The starting design is a nanobody, modelled with its framework and CDR loops both lying against the target, an ester cyclase from a Terrabacteria group organism. All structures and binding outcomes here come from calculation, and none has been measured.

Target sequence: MPDTELERNKAVVRRMVDEVLNEGRLDAIDELYAPALAAGARRWIAPFRASFPDMHMDVVDLIAEGDKVVGRFTCSGTHLGEWLRDAPTGRRFEKVDEVYIFRLRAGRIIHAWGIEDTLGRLEQLGLR

Starting nanobody: QVQLQESGGGLVQAGGSLRLSCAASGTDVSNNWNGWYRQAPGKERELVASILGGDKAFYADSVKGRFTISRDNAKNTVYLQMNSLKPEDTAVYYCAVLSARSRRYPGNGLYWGQGTQVTVSS

Here is the predicted structure of the unmutated complex.
């Protein structure tokens, strides 16, 4: 039973990556996130997708323990909208590292913390 | 299956105008990012104009005030109006459309046209 829950929790994170981040199905946020977190998730994800509408997140590792999933990801995209007050450059970034720790309850994300290599992304876009 | 076909390029004297067109199929230009890039010989391709959903437009400093991007959703076509052309505008111009994956259009990513030559003589 605990191993089945761990796999279910990893599957929720995979769905968030595939459907919300990669396919842009922002309505799926309401399926995958707890209501209290959903608005915050939209406020983070929607502007990022507006800046990088072709963003693609690859799952490198998913590690589940207890109610947590740790994901190691790489992100690629094209700078097609304003980002951090910089006008779109039309340049690409590739394989920028991101690490997130999600906490889940009843098959929904109830907390997320993470870091991203923003300096690396800026350097690849020629903005640093 | 996204296909973009540019037209409207050609030779023009400095100070003249051209209107580039980009007819799209296999995706909708409405609600998607649309852009015009250019590439002069020996230079990197650069974004010169783009339009994002809600018709917010961005322009490179080198063309601001002279170029206008627009689209006709009914014709599924993106335009670049180029006025007050300078020899420095000489380049191959490429239309680009980001096709977002959806149930109606399964393609995902940035698609390019074949390009149209614009030559501005002094």
């Amino acid at each position: 039973m605990p191993d089945t829950e761990l796999e279910r929790n990893k599957a929720v994170v995979r769905r968030m990556v595939d459907e919300v981040l990669n396919e842009g199905r922002l309505d799926a946020i309401d399926e995958l996130y707890a209501p209290a977190l959903a608005a915050g998730a939209r406020r983070w994800i929607a502007p990022f997708r507006a800046s990088f509408p072709d963003m693609h997140m690859d799952v490198v590792d998913l590690i589940a323990e207890g109610d947590k999933v740790v994901g190691r990801f790489t992100c690629s995209g094209t700078h097609l909208g304003e980002w951090l007050r910089d006008a779109p450059t039309g340049r690409r970034f590739e394989k920028v590292d991101e690490v997130y720790i999600f906490r889940l309850r009843a098959g929904r994300i109830i907390h997320a913390w993470g870091i991203e290599d923003t300096l690396g992304r800026l350097e690849q876009l020629g903005l640093r | 299956q996204v296909q973009l076909q540019e037209s409207g390029g050609g030779l023009v004297q400095a100070g003249g105008s051209l209107r580039l067109s980009c007819a799209a199929s296999g995706t909708d230009v409405s609600n998607n990012w649309n852009g015009w890039y250019r590439q002069a010989p020996g230079k990197e391709r650069e974004l010169v104009a783009s339009i994002l959903g809600g018709d917010k437009a961005f322009y490179a400093d080198s063309v601001k005030g002279r170029f206008t991007i627009s689209r006709d959703n009914a014709k599924n076509t993106v335009y670049l109006q180029m006025n007050s052309l300078k020899p420095e505008d000489t380049a191959v111009y490429y239309c680009a459309v980001l096709s977002a994956r959806s149930r109606r259009y399964p393609g995902n990513g940035l698609y390019w046209g074949q390009g149209t030559q614009v030559t501005v003589s002094s």

Numbering runs sequentially along each chain and follows no antibody scheme. The binder's W33, in CDR1, rests on target L80 and hydrogen-bonds to its backbone, and framework Y37 does the same with target G90. Also in the framework, L47 covers target P88, T89 and G90, while E44 forms a salt bridge with target R91. F58 in CDR2 leans on target P88, and L98 in CDR3 sits against target P53 and D54. Each trial makes swaps in the working design, the best so far, and is compared with it.

Q: What does G107R do, at a CDR3 glycine with no lasting contact with the target?

A: It gives a predicted gain. The pose shifts, and R107 forms a salt bridge with target D58. The long, positive side chain probably helps by reaching a partner that glycine cannot. G107R enters the working design.

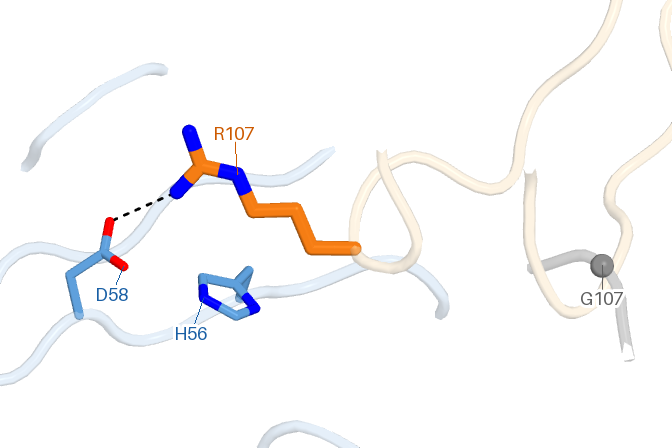
G107R near target H56 and D58, with the old binder laid onto the new pose; the old side chain is gray, the new one orange and target residues blue. Throughout, dashed lines are the polar contacts of just the one model drawn; the text follows the consensus of the predictions, so the two can differ.

Q: How does F58Y/S102E/N108K fare? The binder's F58 rests on target A87 and P88, while in CDR3, S102 has no steady partner and N108 grazes target D54.

A: The calculation disfavors it, and it is not kept. Y58 holds the same contacts as phenylalanine, and neither E102 nor K108 engages the target steadily. Losing the faint touch on D54 is little to explain the result by.

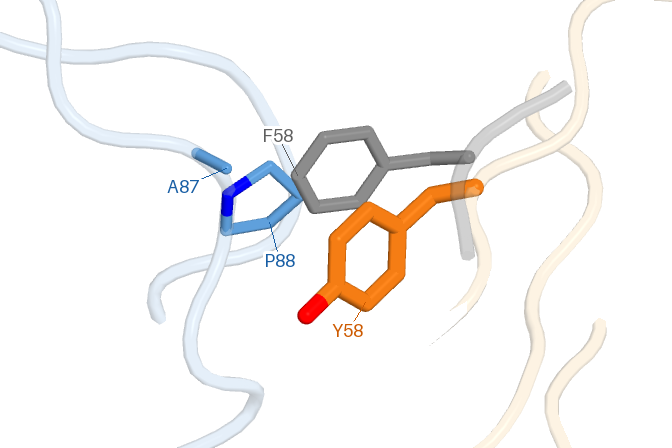
F58Y beside target A87 and P88.

Q: What about F58V/R107H/L110R? Binder F58 lies on target A87 and P88, R107 pairs with target D58, and L110 in CDR3 brushes target T78 and L80.

A: This is a large predicted loss, and the set is dropped. The variant cannot be placed reliably on the target, so its contacts are unknown. Valine offers less surface than a ring, histidine is shorter than arginine and mostly uncharged, and R110 would bring charge near a leucine. Any of these could contribute.

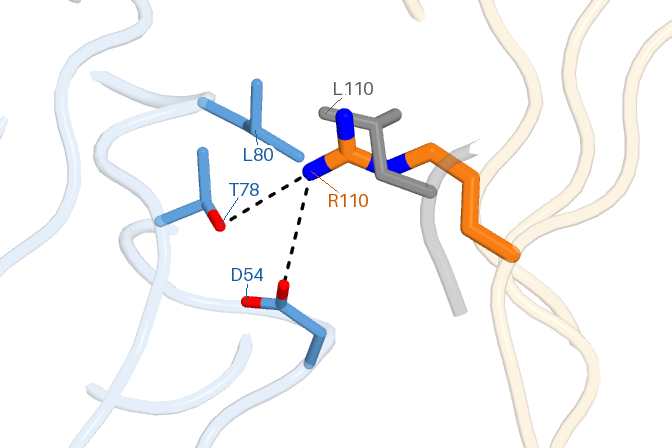
L110R with target D54, T78 and L80.

Q: In CDR2, L52 lightly touches target A50 and L80, and in CDR3, L98 sits against target P53 and D54. What follows from L52I/L98R?

A: The pair is predicted to destabilize the complex greatly and is discarded. No dependable pose emerges. Arginine might seem a match for target D54, but a leucine's compact, nonpolar shape may suit the neighboring proline better. The change in branching at 52 cannot be cleared of blame either.

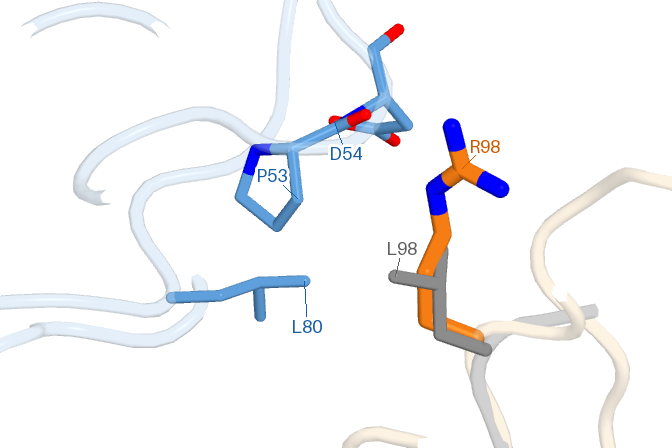
L98R by target P53, D54 and L80, with the variant laid onto the earlier design's pose.

Q: What happens with F58Y/N108K/G109K? Binder F58 rests on target A87 and P88, and N108 and G109 in CDR3 each skim target D54.

A: The calculation favors it, and all three swaps are carried forward. Y58 keeps the ring's contacts, K108 lightly meets target P53 and D54, and K109 has no steady partner. The pose shifts, bringing binder L98 onto target L80 while the salt bridge from binder E44 to target R91 is lost. The earlier F58Y/N108K variant had S102E in place of G109K, so that difference matters, perhaps through loop shape or overall charge.

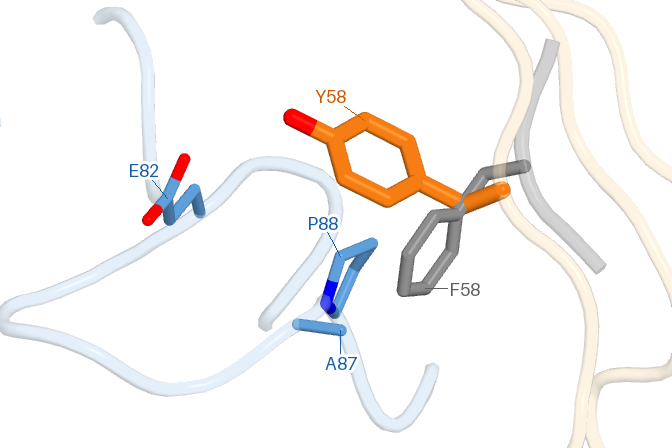
F58Y with target E82, A87 and P88.

Q: How does K56N/Y58L/P106R compare? In CDR2, K56 forms a salt bridge with target E82 and Y58 lies on target A87 and P88. In CDR3, P106 just reaches target E23.

A: It is a far poorer predicted binder and is set aside. N56 loses the salt bridge, L58 holds target P88 but not A87, and R106 presses against target R25, putting positive charges together. Lost attraction, reduced packing and new repulsion are all plausible costs, though their shares are unknown.

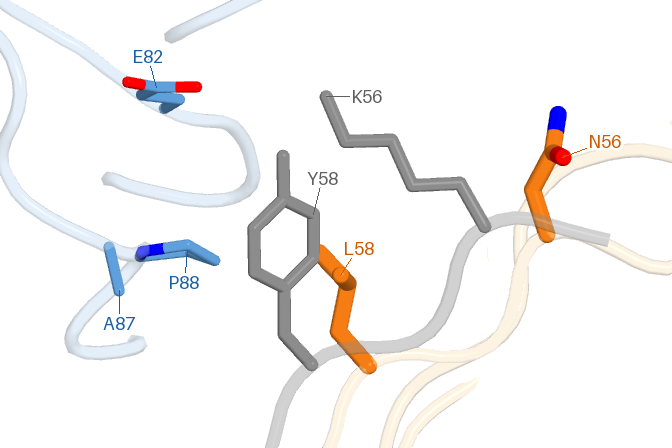
Y58L and K56N near target E82, A87 and P88.

Q: And K56R/L98D/L110F? The binder's K56 pairs with target E82, L98 rests on target P53 and L80, and L110 grazes target T78 and L80.

A: The calculation strongly disfavors this set, leaving the working design unchanged. The pose is too uncertain to read. R56 preserves the charge and F110 stays nonpolar, although both are bulkier. D98 is the likeliest suspect, since it would put a carboxylate on a nonpolar patch close to the acidic target D54.

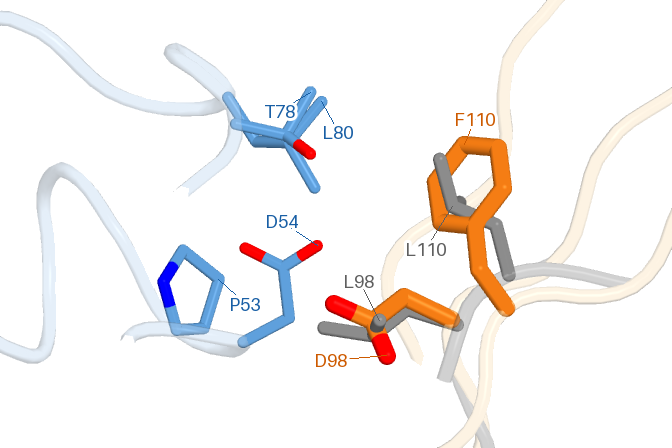
L98D and L110F by target P53, D54, T78 and L80, with the variant laid onto the earlier design's pose.

Q: What comes of Y58M/L98V/R107V? Binder Y58 covers target A87 and P88, L98 lies on target P53 and L80, and R107 now rests on target H56 and hydrogen-bonds to it.

A: These swaps are predicted to be very harmful and are not kept. The model finds no convincing placement. Methionine lacks the flat ring, V98 may be too short to span its patch, and the side chain of V107 cannot hydrogen-bond. Nonpolar character alone does not seem to be enough.

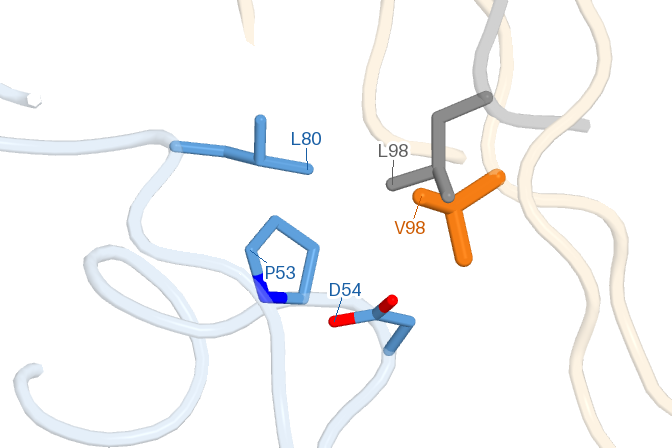
L98V with target P53, D54 and L80.

Q: What is the effect of L98Y/K108D/L110D? Binder L98 sits on target P53 and L80, K108 brushes target P53 and D54, and L110 brushes target T78 and L80.

A: The result is a large predicted loss, so the set is rejected. With no trustworthy pose, the reasons are conjecture. Tyrosine may crowd the space that leucine fills, D108 could repel target D54, and D110 would place charge beside target L80.

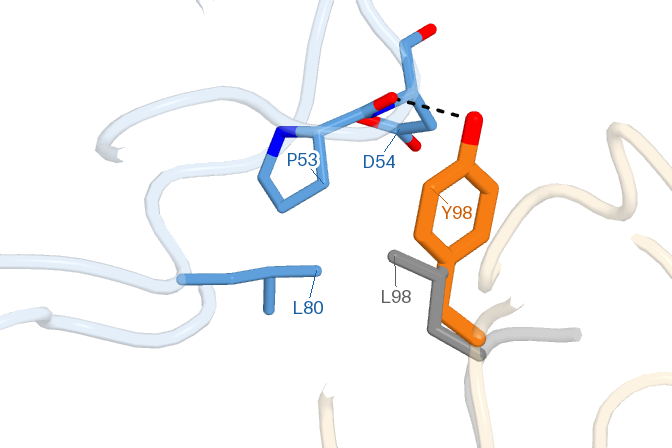
L98Y with target P53, D54 and L80.

Q: Where does S50E/L98V/R107I lead? In CDR2, S50 skims target P88, while L98 rests on target P53 and L80, and R107 lies hydrogen-bonded against target H56.

A: It is predicted to destabilize the complex severely and is dropped. The binding arrangement is unresolved. As in the other L98V variant, a shorter side chain at 98 comes with a nonpolar one at 107, so their effects remain entangled. A glutamate beside target P88 could add a cost of its own.

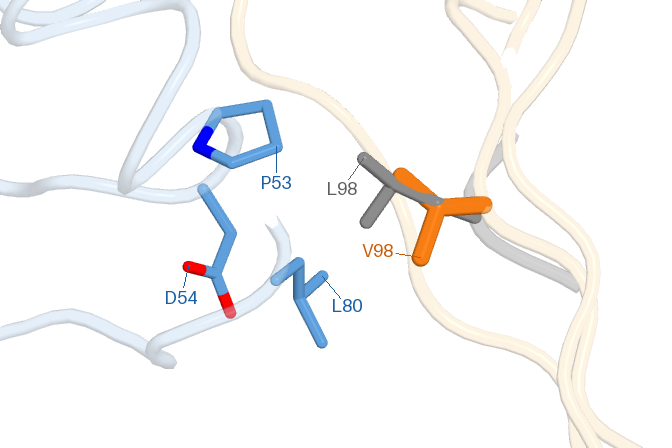
L98V by target P53, D54 and L80, with the variant laid onto the earlier design's pose.

Q: What does N32K/A57T/P106G do? Neither N32 in CDR1 nor A57 in CDR2 touches the target steadily, and binder P106 grazes target E23.

A: It makes a better predicted binder and becomes the working design. K32 and T57 still have no steady partners, and G106 stays in light contact with E23. Elsewhere, binder E44 regains its salt bridge with target R91 and binder Y105 settles on target R25, although binder K108 comes near the like-charged target R49. Glycine may let CDR3 adjust in ways proline forbids, but no swap can be credited alone.

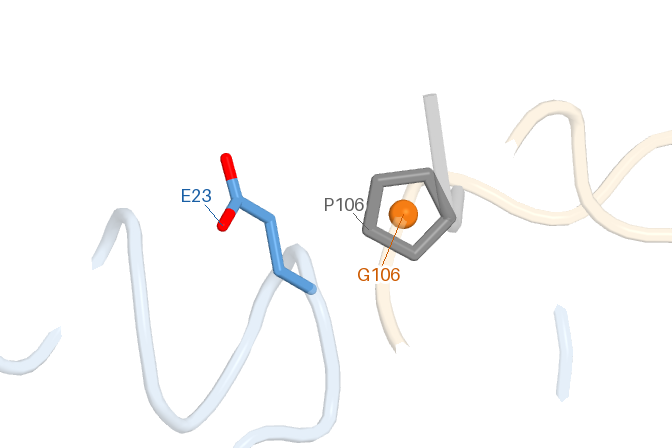
P106G beside target E23.

Q: How does Y58T/G106I/R107Y turn out? Binder Y58 lies on target A87 and P88, G106 just meets target E23, and R107 rests on target H56.

A: It is heavily disfavored by the calculation and goes no further. T58 retains only target P88, I106 has no steady contact, and Y107 lies on target N22 and H56. Binder Y105 also leaves target R25. Less packing at 58 and a stiffer loop at 106 may both contribute.

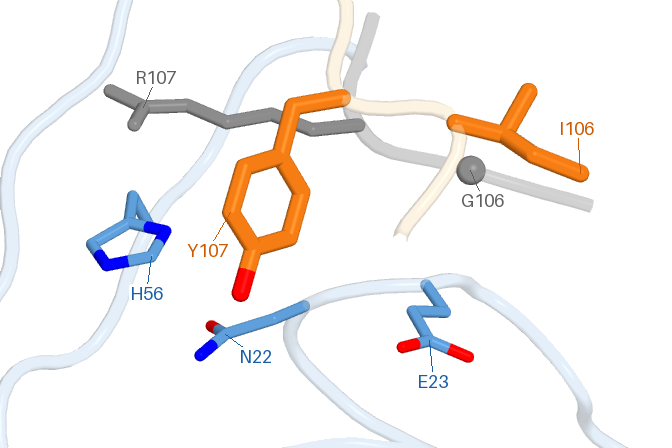
R107Y and G106I near target N22, E23 and H56.

Q: What about A100K/Y105P in CDR3? A100 has no steady partner, while Y105 lies on target G24 and R25 and hydrogen-bonds to target D27.

A: The pair is predicted to be harmless but brings no gain, so it is not adopted. K100 finds no lasting contact, P105 only brushes target E23, and binder Y58 gains a hydrogen bond to the backbone of target P88. Either the contacts of Y105 are worth little or the other changes offset their loss.

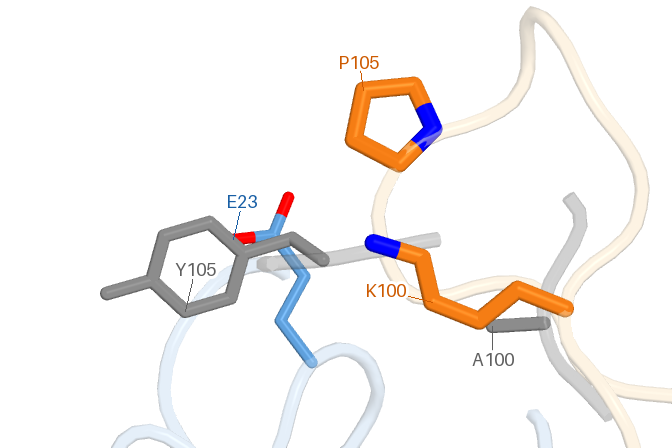
Y105P and A100K with target E23, the old binder laid onto the new pose.

Q: What does R107Y do by itself, replacing the arginine that rests on target H56?

A: It gives a predicted loss, and arginine stays. Y107 spreads over target N22, E23 and H56, yet the wider contact does not pay. Arginine's charge and flexible reach may better suit this polar region. The loss is smaller than with Y58T/G106I/R107Y, suggesting that one or both companion swaps added harm there.

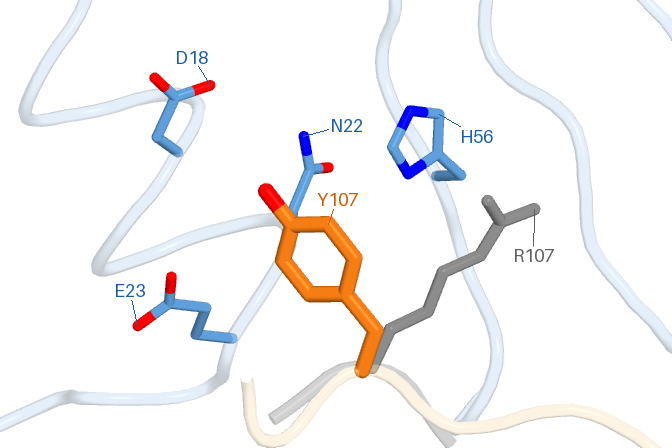
R107Y among target D18, N22, E23 and H56.

Q: How does L52N/R101D fare? Binder L52 grazes target L80, and R101 in CDR3 has no steady contact.

A: The pair is predicted to be helpful and joins the working design. Neither N52 nor D101 engages the target steadily, and binder Y105 no longer rests on target R25. The contacts do not explain the gain.

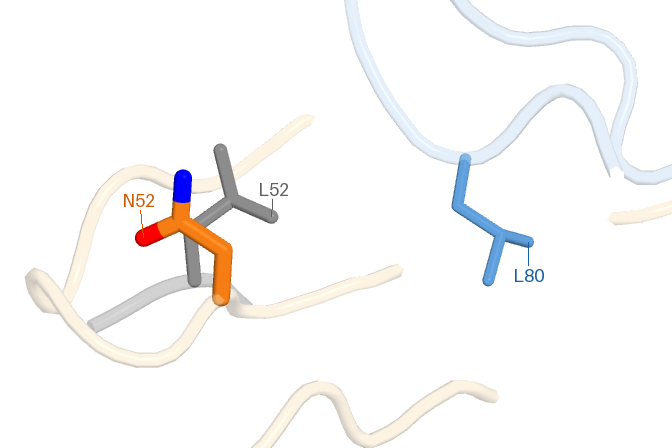
L52N near target L80.

Q: What follows from S99A/S102E, at CDR3 serines that make no lasting contact with the target?

A: The calculation is essentially indifferent, and the working design stands. A99 and E102 likewise have no steady partners, which probably explains the tolerance. It also cautions against blaming S102E alone for the earlier loss with F58Y/S102E/N108K.

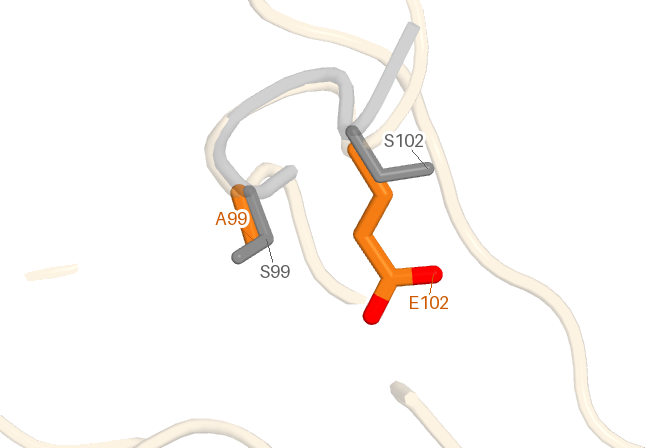
S99A and S102E, with no target residue close enough to be drawn.

The best design overall carries N32K/L52N/A57T/F58Y/R101D/P106G/G107R/N108K/G109K. It is a far better predicted binder than the start, and its interface is modelled with confidence.

Final nanobody: QVQLQESGGGLVQAGGSLRLSCAASGTDVSNKWNGWYRQAPGKERELVASINGGDKTYYADSVKGRFTISRDNAKNTVYLQMNSLKPEDTAVYYCAVLSADSRRYGRKKLYWGQGTQVTVSS

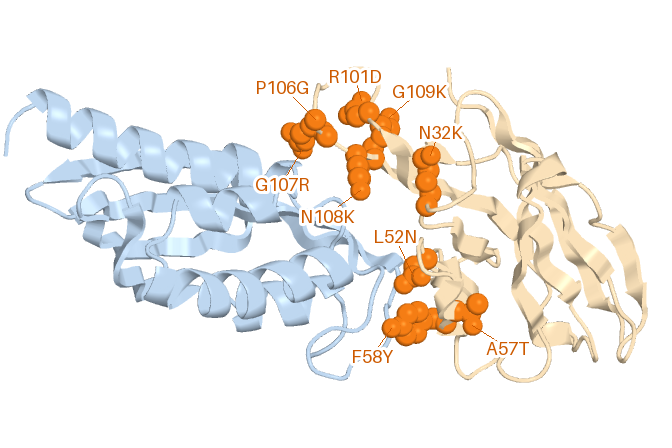
The whole final complex, with the target pale blue, the binder pale orange and side chains that differ from the start as orange spheres.

Against this target, the predictions favor keeping the original anchors: binder W33 and Y37 packing and hydrogen-bonding at target L80 and G90, L47 covering target P88 to G90, and an acidic E44 facing target R91. These were never swapped, so their support comes from the modelled structures alone.

The predictions also favor an aromatic ring at binder position 58 over target P88, and leucine at 98 against target P53, D54 and L80. Every nonaromatic replacement at 58 and every replacement at 98 comes with a large predicted loss, though always alongside other swaps. Arginine at 107, which ends up hydrogen-bonded to target H56, has the most direct support, outperforming both glycine and tyrosine in single swaps. Binder K108 lies on target D54, though its nearness to target R49 may be a compromise.

The calculations argue for avoiding charge at binder positions 98 and 110 and large side chains at 106, especially a positive one facing target R25. They also suggest keeping a basic residue at binder position 56 for target E82. These cautions all rest on combined swaps, and some predicted gains come with swaps that make no direct contact, so the interface contacts tell only part of the story.